The target is nuclear transport factor 2A from land plants (Embryophyta).

Target sequence: MDPDAVAKAFVEHYYSTFDANRPGLVSLYQEGSMLTFEGQKIQGSQNIVAKLTGLPFQQCKHNITTVDCQPSGPAGGMLVFVSGNLQLAGEQHALKFSQMFHLISNQGNYYVFNDIFRLNYA

Starting nanobody, numbered sequentially along the chain: EVQLVESGGGLVQAGGSLRLSCAASGFTSSDYDMGWYRQAPGKQRVVVASILTYGMKFYPDSVKGRFTISRDNAKNTVYLQMNSLKPEDTAVYYCAKNSNGNKGLLHWGQGTQVTVSS

Structure prediction before any mutation:
């Protein structure tokens, strides 16, 4: 298994879903999942998706610059680190961002266990 | 042209099983993220399973452990195995193709009705 290819496929799926059909992200998280969004901690798939759908990002486009990944132990989990630009409709300048995902795997079934999102101001 | 044809729906007693099929044509299904969605009367269409290009599978909590998505590349067909069915699983089930990348556009089939009686 090529973890770089798997990580890139996940990242493409995540942001295309975010940008086009944000409620669809609910399948990527579980009740044990946690998102930290600009320092705010949110627990559970329903609460996470409610936060993301409530963001003032009516139309947005994530443009991915880098994707790094590492295996997270012998059970096939993955750490995925993303950097890129977030373009919001009506805004002249894109926002720089970083995001970390910890994917847990069980026999090809995945979910995001940890998720940390930061806008990069400096 | 992209076509998705769902089949396998029907009436089943609670606790029973059904296997839905999605025959794809006009594209190679293994090159795209595919999914199953359902729509109950008066509700929005919601995702119940996804399978990504490298075989990663995702499920919401509501069906985890009961539903299994799979793909047969030789038949260009995506399946949803539904076990331990509950009356709240009653819905029209749709197969969906993600356009991938820039657009994130989903293409839908016509749907297949699943009715779970108590």
């Amino acid at each position: 298994m090529d973890p770089d290819a798997v990580a890139k496929a996940f990242v493409e799926h995540y942001y295309s879903t975010f940008d086009a059909n944000r409620p669809g992200l609910v399948s990527l998280y579980q009740e044990g999942s946690m998102l930290t969004f600009e320092g705010q901690k949110i627990q559970g798939s329903q609460n996470i998706v409610a936060k993301l759908t409530g963001l003032p990002f009516q139309q947005c486009k994530h443009n991915i610059t880098t994707v790094d990944c590492q295996p997270s132990g012998p059970a096939g989990g993955m750490l995925v680190f993303v950097s890129g630009n977030l373009q919001l409709a009506g805004e002249q300048h894109a926002l720089k961002f970083s995001q970390m995902f910890h994917l847990i795997s069980n026999q090809g079934n995945y979910y995001v266990f940890n998720d940390i999102f930061r806008l990069n101001y400096a | 042209e992209v076509q998705l044809v769902e089949s396998g729906g029907g009436l089943v007693q609670a606790g029973g099983s059904l296997r839905l099929s999605c025959a794809a044509s006009g594209f190679t299904s293994s090159d795209y993220d595919m999914g199953w969605y359902r729509q109950a009367p008066g509700k929005q269409r919601v995702v119940v399973a996804s399978i990504l290009t490298y075989g990663m599978k995702f499920y919401p909590d509501s069906v985890k452990g009961r539903f299994t998505i799979s793909r047969d590349n030789a038949k260009n067909t995506v399946y949803l195995q539904m076990n331990s069915l509950k009356p709240e699983d009653t819905a029209v089930y749709y197969c969906a193709k993600n356009s991938n990348g820039n657009k994130g556009l989903l293409h839908w089939g016509q749907g297949t009705q699943v009715t779970v009686s108590s």

All structures and binding effects described here are computed, not measured.

What does N98K do in the nanobody's CDR3 loop? The original Asn98 only grazes His13 and Ser16 on a target helix. This candidate is more likely to bind, by the model, and becomes the template, the design on which further mutations are made. Lys98 hydrogen bonds to the target's His13, Ser16 and Thr17, and to the backbone of His13. Its extra length probably brings a donor within reach of polar groups that asparagine could only approach.

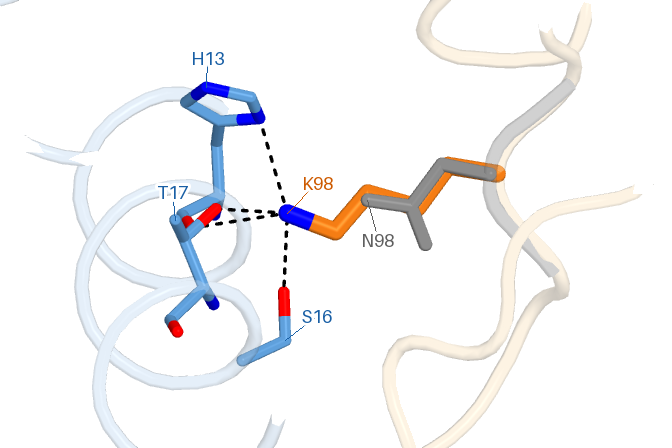
N98K beside target His13, Ser16 and Thr17, with the old side chain in gray, the new one in orange and the target's residues in blue. Dashes in these pictures mark polar contacts in a single prediction; the text counts only contacts that most of the models share.

How do Y54H, K103L and G104N fare together? In CDR2, Tyr54 rests against the target's Met1, Ala5, Val6 and Ala9, while the binder's Lys103 and Gly104 skim target Ser16 and Ala20. The combination is predicted to be very damaging, so the template stays. His54 keeps only Ala5 and Val6, neither CDR3 replacement gains a contact, and the binder's Asp33 and Lys98 lose hydrogen bonding to target His13. A smaller, more polar ring may cover this nonpolar patch poorly, though the mutations cannot be separated.

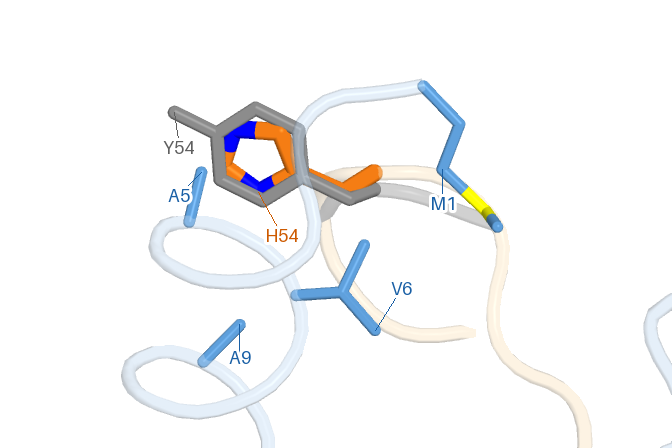
Y54H with target Met1, Ala5, Val6 and Ala9.

What happens when K57E reverses a charge in CDR2? Lys57 pairs its backbone with those of the target's Gly108 and Tyr110. By the model, the candidate is less likely to bind, and it is dropped. Glu57 preserves the pairing, but binder Asp33 loses its bond to target His13, and binder Asn102 leaves target Lys61. A negative charge may be unwelcome here, although the local contacts do not show why.

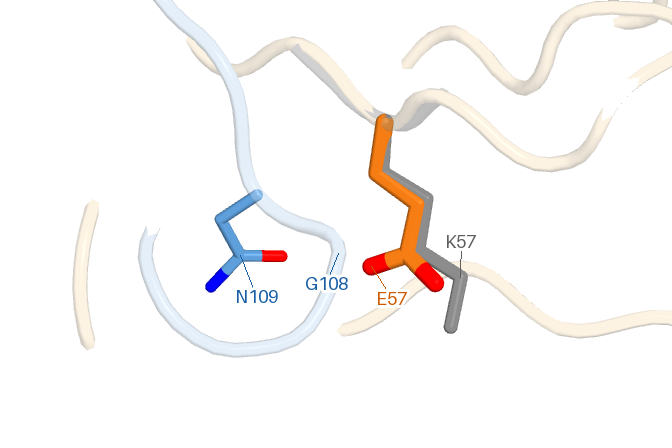
K57E near target Gly108 and Asn109.

What about Y54W, F58V and G104E? The binder's Tyr54 covers the start of the target's first helix, Phe58 nestles among target Phe10, Leu28, Tyr110 and Tyr111, and Gly104 lies at the fringe of the interface. This set is predicted to be severely damaging and is discarded. The model cannot place the nanobody reliably, so there are no new contacts to read. Valine may underfill the aromatic site, but either other mutation could contribute.

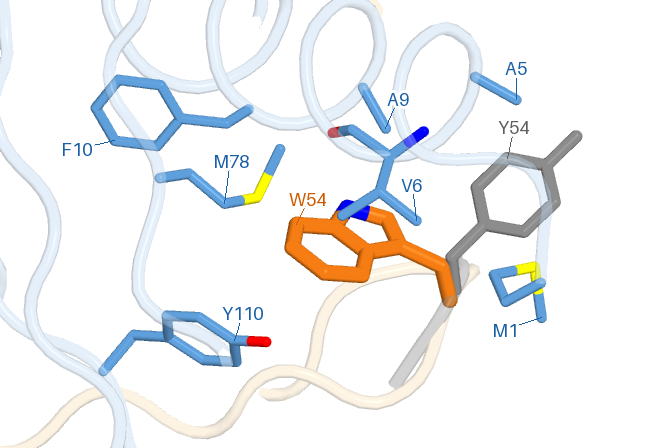
Y54W laid onto the template's pose, with target Met1, Ala5, Val6, Ala9, Phe10, Met78 and Tyr110.

Where do T53R and N100S lead? The binder's Thr53 just brushes target Ala9, and its Asn100 has no lasting contact with the target. The pair is predicted to be advantageous and forms the new template. Arg53 lies against Ala9 and makes a salt bridge with target Glu12, while Ser100 stays unengaged. Elsewhere, binder Met56 reaches target Leu103, though binder Asp33 and Asn102 give up contacts. The new charge pairing is the likeliest source of the gain, but it is not tested alone.

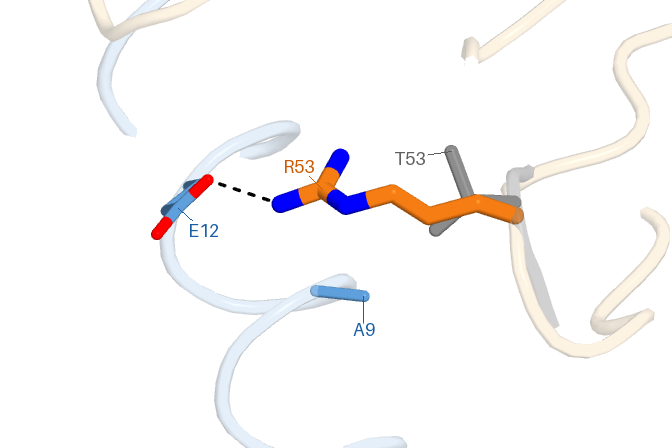
T53R alongside target Ala9 and Glu12.

How does the design respond to R53L with F58P? The binder's Arg53 supplies that salt bridge, and its Phe58 sits in the target's cluster of Phe10, Leu28, Tyr110 and Tyr111. The candidate is far less likely to bind, by the model, and is set aside. No dependable arrangement of the complex emerges. Leucine cannot pair with a charge, and proline removes an aromatic ring while constraining the backbone, so both are plausible causes.

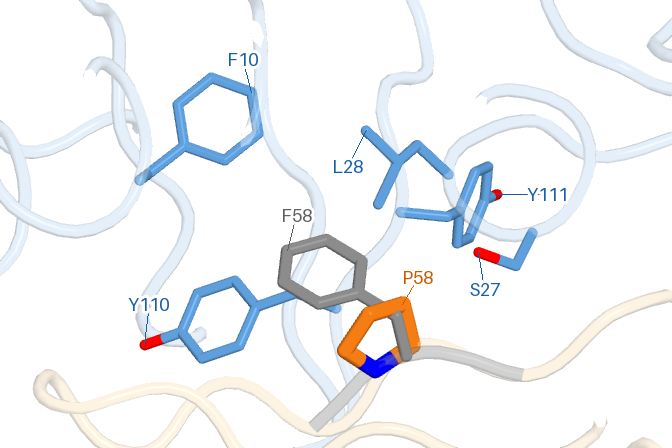
F58P superimposed on the template's pose, with target Phe10, Ser27, Leu28, Tyr110 and Tyr111.

What comes of combining R53S, Y54E and Y59R? In the template, Arg53 meets target Ala9 and Glu12, Tyr54 covers target Ala5, Val6 and Ala9, and Tyr59 touches target Asn109 while its backbone bonds to Gln30. These mutations are predicted to be damaging and are not kept. Glu54 and Arg59 retain their predecessors' contacts, but Ser53 no longer holds the target. Losing the salt bridge probably matters, as may putting a charge on a nonpolar patch.

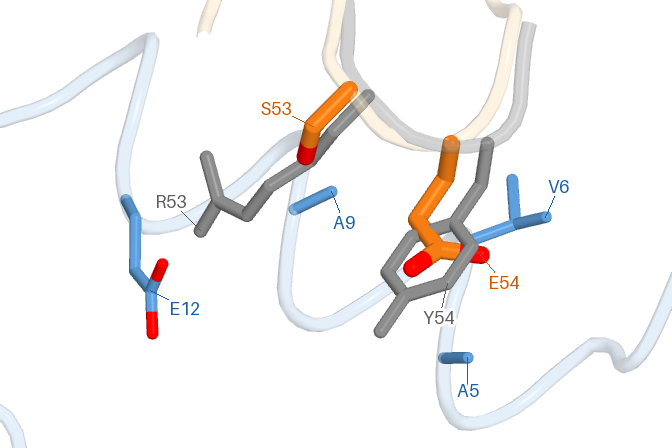
Y54E and R53S with target Ala5, Val6, Ala9 and Glu12.

And if CDR2 takes S50Q, M56L and K57L? Ser50 lightly touches target His13 and Ser27, Met56 lies among target Val6, Phe10, Leu103 and Tyr110, and Lys57 makes its backbone pairing. By the model, this candidate is much less likely to bind, leaving the template unchanged. Gln50 gains hydrogen bonds to His13 and Ser27, yet Leu56 loses Phe10 and Leu103, and Leu57 touches target Gly108 without the backbone bond to it. Branched leucine may be unable to reach where flexible methionine does, and the added polar contacts apparently do not make up for the losses.

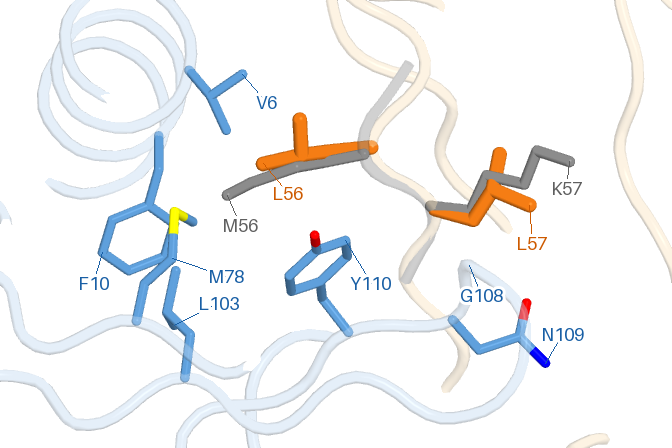
M56L and K57L among target Val6, Phe10, Met78, Leu103, Gly108, Asn109 and Tyr110.

What is the effect of G55D, K57R and G101S? The binder's Gly55 grazes target Gly108, its Lys57 pairs with the backbone of Gly108 and Tyr110, and its Gly101 makes no consistent contact. The set is predicted to be advantageous, and all three enter the template. Arg57 keeps the pairing, leans on Gly108 and adds hydrogen bonds to target Asn109 and the backbone of Gln107. Asp55 and Ser101 make only glancing contact, while binder Asp33 regains its bond to target His13. Arginine's array of donors seems to suit this target turn, but the credit belongs to the group.

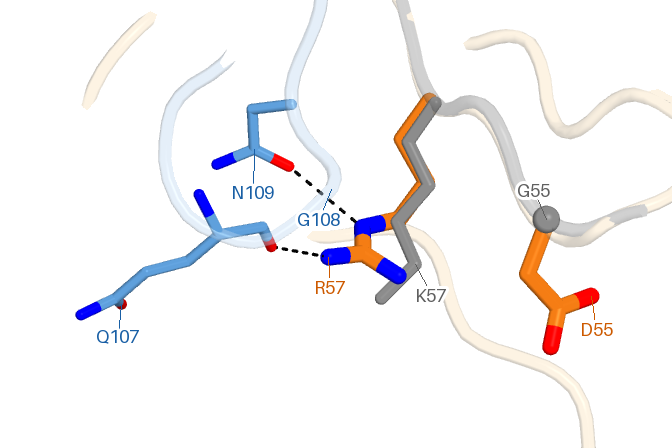
K57R and G55D beside target Gln107, Gly108 and Asn109.

Does it matter if Y54L and Y59D replace two binder tyrosines? Tyr54 lies over target Ala5, Val6 and Ala9, and Tyr59 bonds through its backbone to target Ser27 and Gln30. The result is less likely to bind, by the model, and is not carried forward. Leu54 trades Ala9 for target Met1, and Asp59 loses the bond to Ser27. Nearby, binder Met56 slips off target Ala9 and Phe10, suggesting that CDR2 sits less snugly.

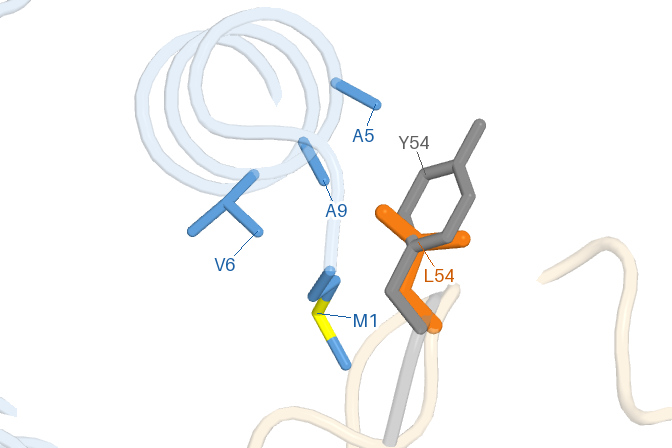
Y54L with target Met1, Ala5, Val6 and Ala9.

What follows from R57K together with K103G? The binder's Arg57 engages the target from Gln107 to Tyr110, while its Lys103 hardly reaches target Ser16. The pair is predicted to be tolerated, with no clear change, so the template stands. Lys57 keeps the backbone pairing but lacks the bonds to Gln107 and Asn109, and Gly103 remains peripheral. Those extra arginine bonds may be worth less than they appear.

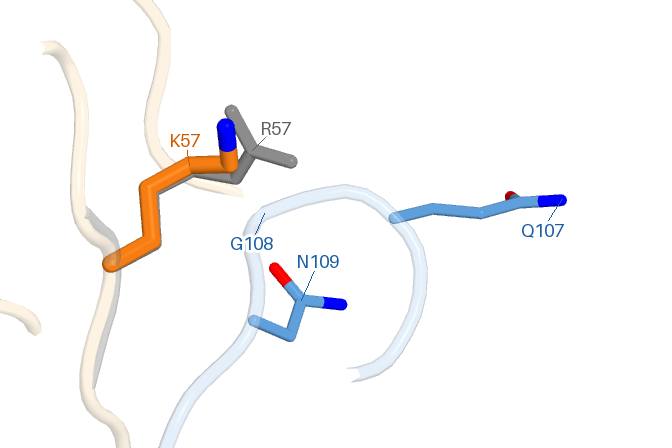
R57K near target Gln107, Gly108 and Asn109.

How does R57Y behave alone? Beyond its backbone pairing, the binder's Arg57 hydrogen bonds to target Gln107 and Asn109. The mutation is predicted to be damaging, and arginine stays. Tyr57 maintains the pairing and rests on target Gly108 and Asn109, without arginine's additional bonds. Since lysine also lacks them and is tolerated, the lost positive charge or the ring's bulk is a likelier explanation.

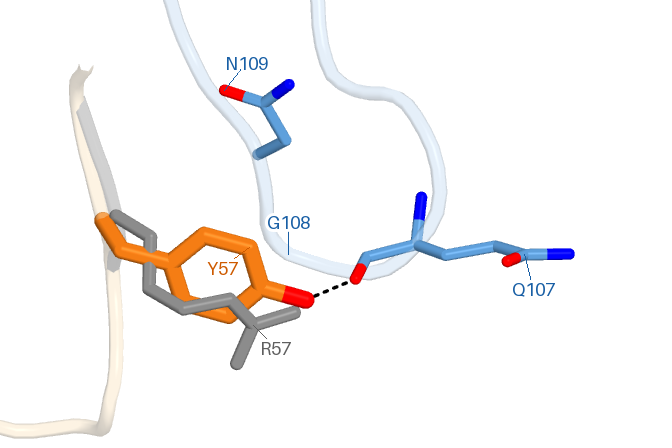
R57Y beside target Gln107, Gly108 and Asn109.

What if M56G and K98G accompany R57Y? Alongside the binder's Arg57, Met56 contacts target Val6, Ala9, Phe10 and Tyr110, while Lys98 in CDR3 bonds to target His13, Ser16 and Thr17. By the model, this candidate is far less likely to bind, and it goes no further. Its position on the target is too uncertain to interpret. The setback exceeds that of R57Y alone, which suggests that at least one of the side chains removed by the glycines matters.

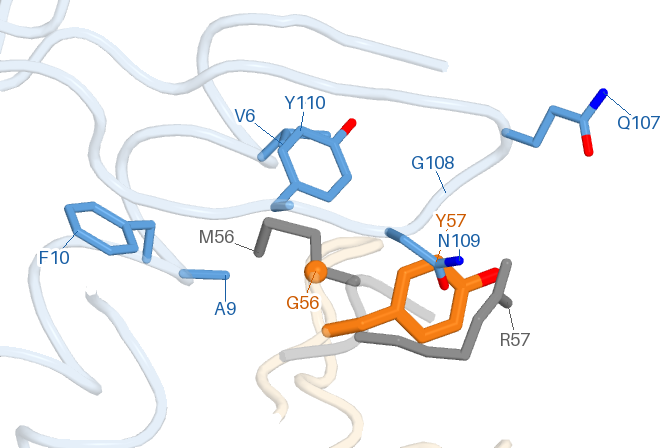
M56G and R57Y laid onto the template's pose, with target Val6, Ala9, Phe10, Gln107, Gly108, Asn109 and Tyr110.

How do the neutral replacements D33S, R53Q and R57T compare? Asp33 in CDR1 bonds to target His13, while in CDR2 Arg53 pairs with target Glu12 and Arg57 holds the turn around target Gly108. Together the mutations are predicted to be damaging, so the template is retained. Ser33 still bonds to His13, and Gln53 touches target Ala9 but has no salt bridge. Thr57 keeps the backbone pairing and adds a bond to Gly108, losing target Gln107 and Asn109. Removing the positive charges plausibly accounts for the decline.

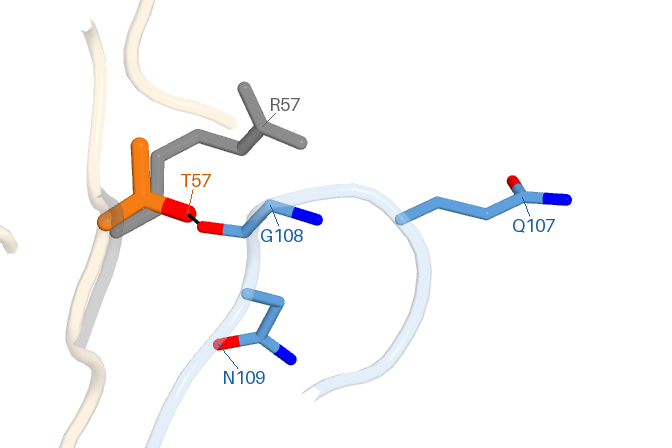
R57T with target Gln107, Gly108 and Asn109.

What results from pairing R57G with G104I? The binder's Arg57 uses both backbone and side chain at the target turn, whereas its Gly104 skims target Ser16 and Ala20. The candidate is much less likely to bind, by the model, and is rejected. Ile104 settles against target Ser16, Thr17 and Ala20, but Gly57 retains only the backbone pairing, and binder Asp33, Val47 and Arg53 each lose some contact. Glycine may loosen CDR2, or isoleucine may nudge the nanobody out of position.

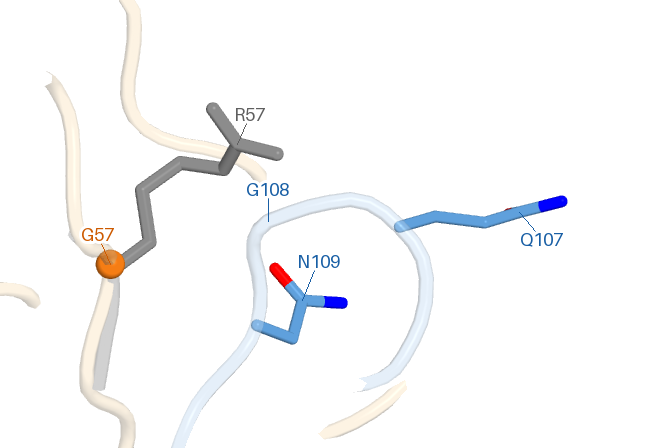
R57G near target Gln107, Gly108 and Asn109.

What does K103G do by itself? The binder's Lys103 has only a faint contact with target Ser16. The mutation is predicted to be tolerated, making little difference, and is not adopted. Gly103 stays just as marginal, while binder Asn102 gains contact with target Glu12 and binder Lys98 loses a bond to target His13. This mirrors the earlier candidate that also carries R57K, supporting the inference that lysine and arginine serve about equally at position 57.

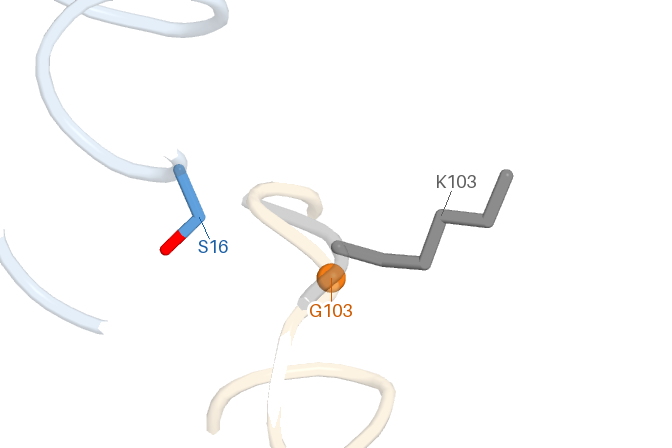
K103G beside target Ser16.

The best design overall carries T53R, G55D, K57R, N98K, N100S and G101S. By the model, it is far more likely to bind than the starting nanobody, and its interface is predicted with confidence.

Final sequence: EVQLVESGGGLVQAGGSLRLSCAASGFTSSDYDMGWYRQAPGKQRVVVASILRYDMRFYPDSVKGRFTISRDNAKNTVYLQMNSLKPEDTAVYYCAKKSSSNKGLLHWGQGTQVTVSS

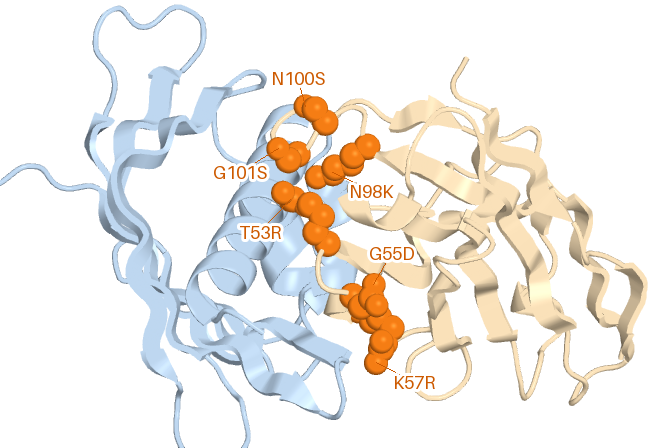
The whole final complex, with the target in pale blue, the binder in pale orange and the side chains that differ from the start as orange spheres.

For this target, the predictions favor a hydrophobic core built from the binder's CDR2: Tyr54 over target Ala5, Val6 and Ala9, flexible Met56 reaching target Phe10 and Tyr110, and aromatic Phe58 among target Phe10, Leu28, Tyr110 and Tyr111. Backbone hydrogen bonds from binder positions 57 and 59 align this segment, while framework residues Val47, Pro60, Asp61 and Lys64 meet the surface around target Ser27 and Gln30.

Around that core, they favor long, positively charged binder side chains: lysine at 98 for target His13, Ser16 and Thr17, arginine at 53 for target Glu12, and arginine or lysine at 57. Single mutations support the choices at 98 and 57, and suggest that the side chain at binder position 103 is dispensable; the rest is inferred from contacts and combined mutations. The predictions argue against glutamate or tyrosine at 57, and against combinations that remove the charge at 53 or replace Tyr54, Met56 or Phe58, even when they add contacts elsewhere.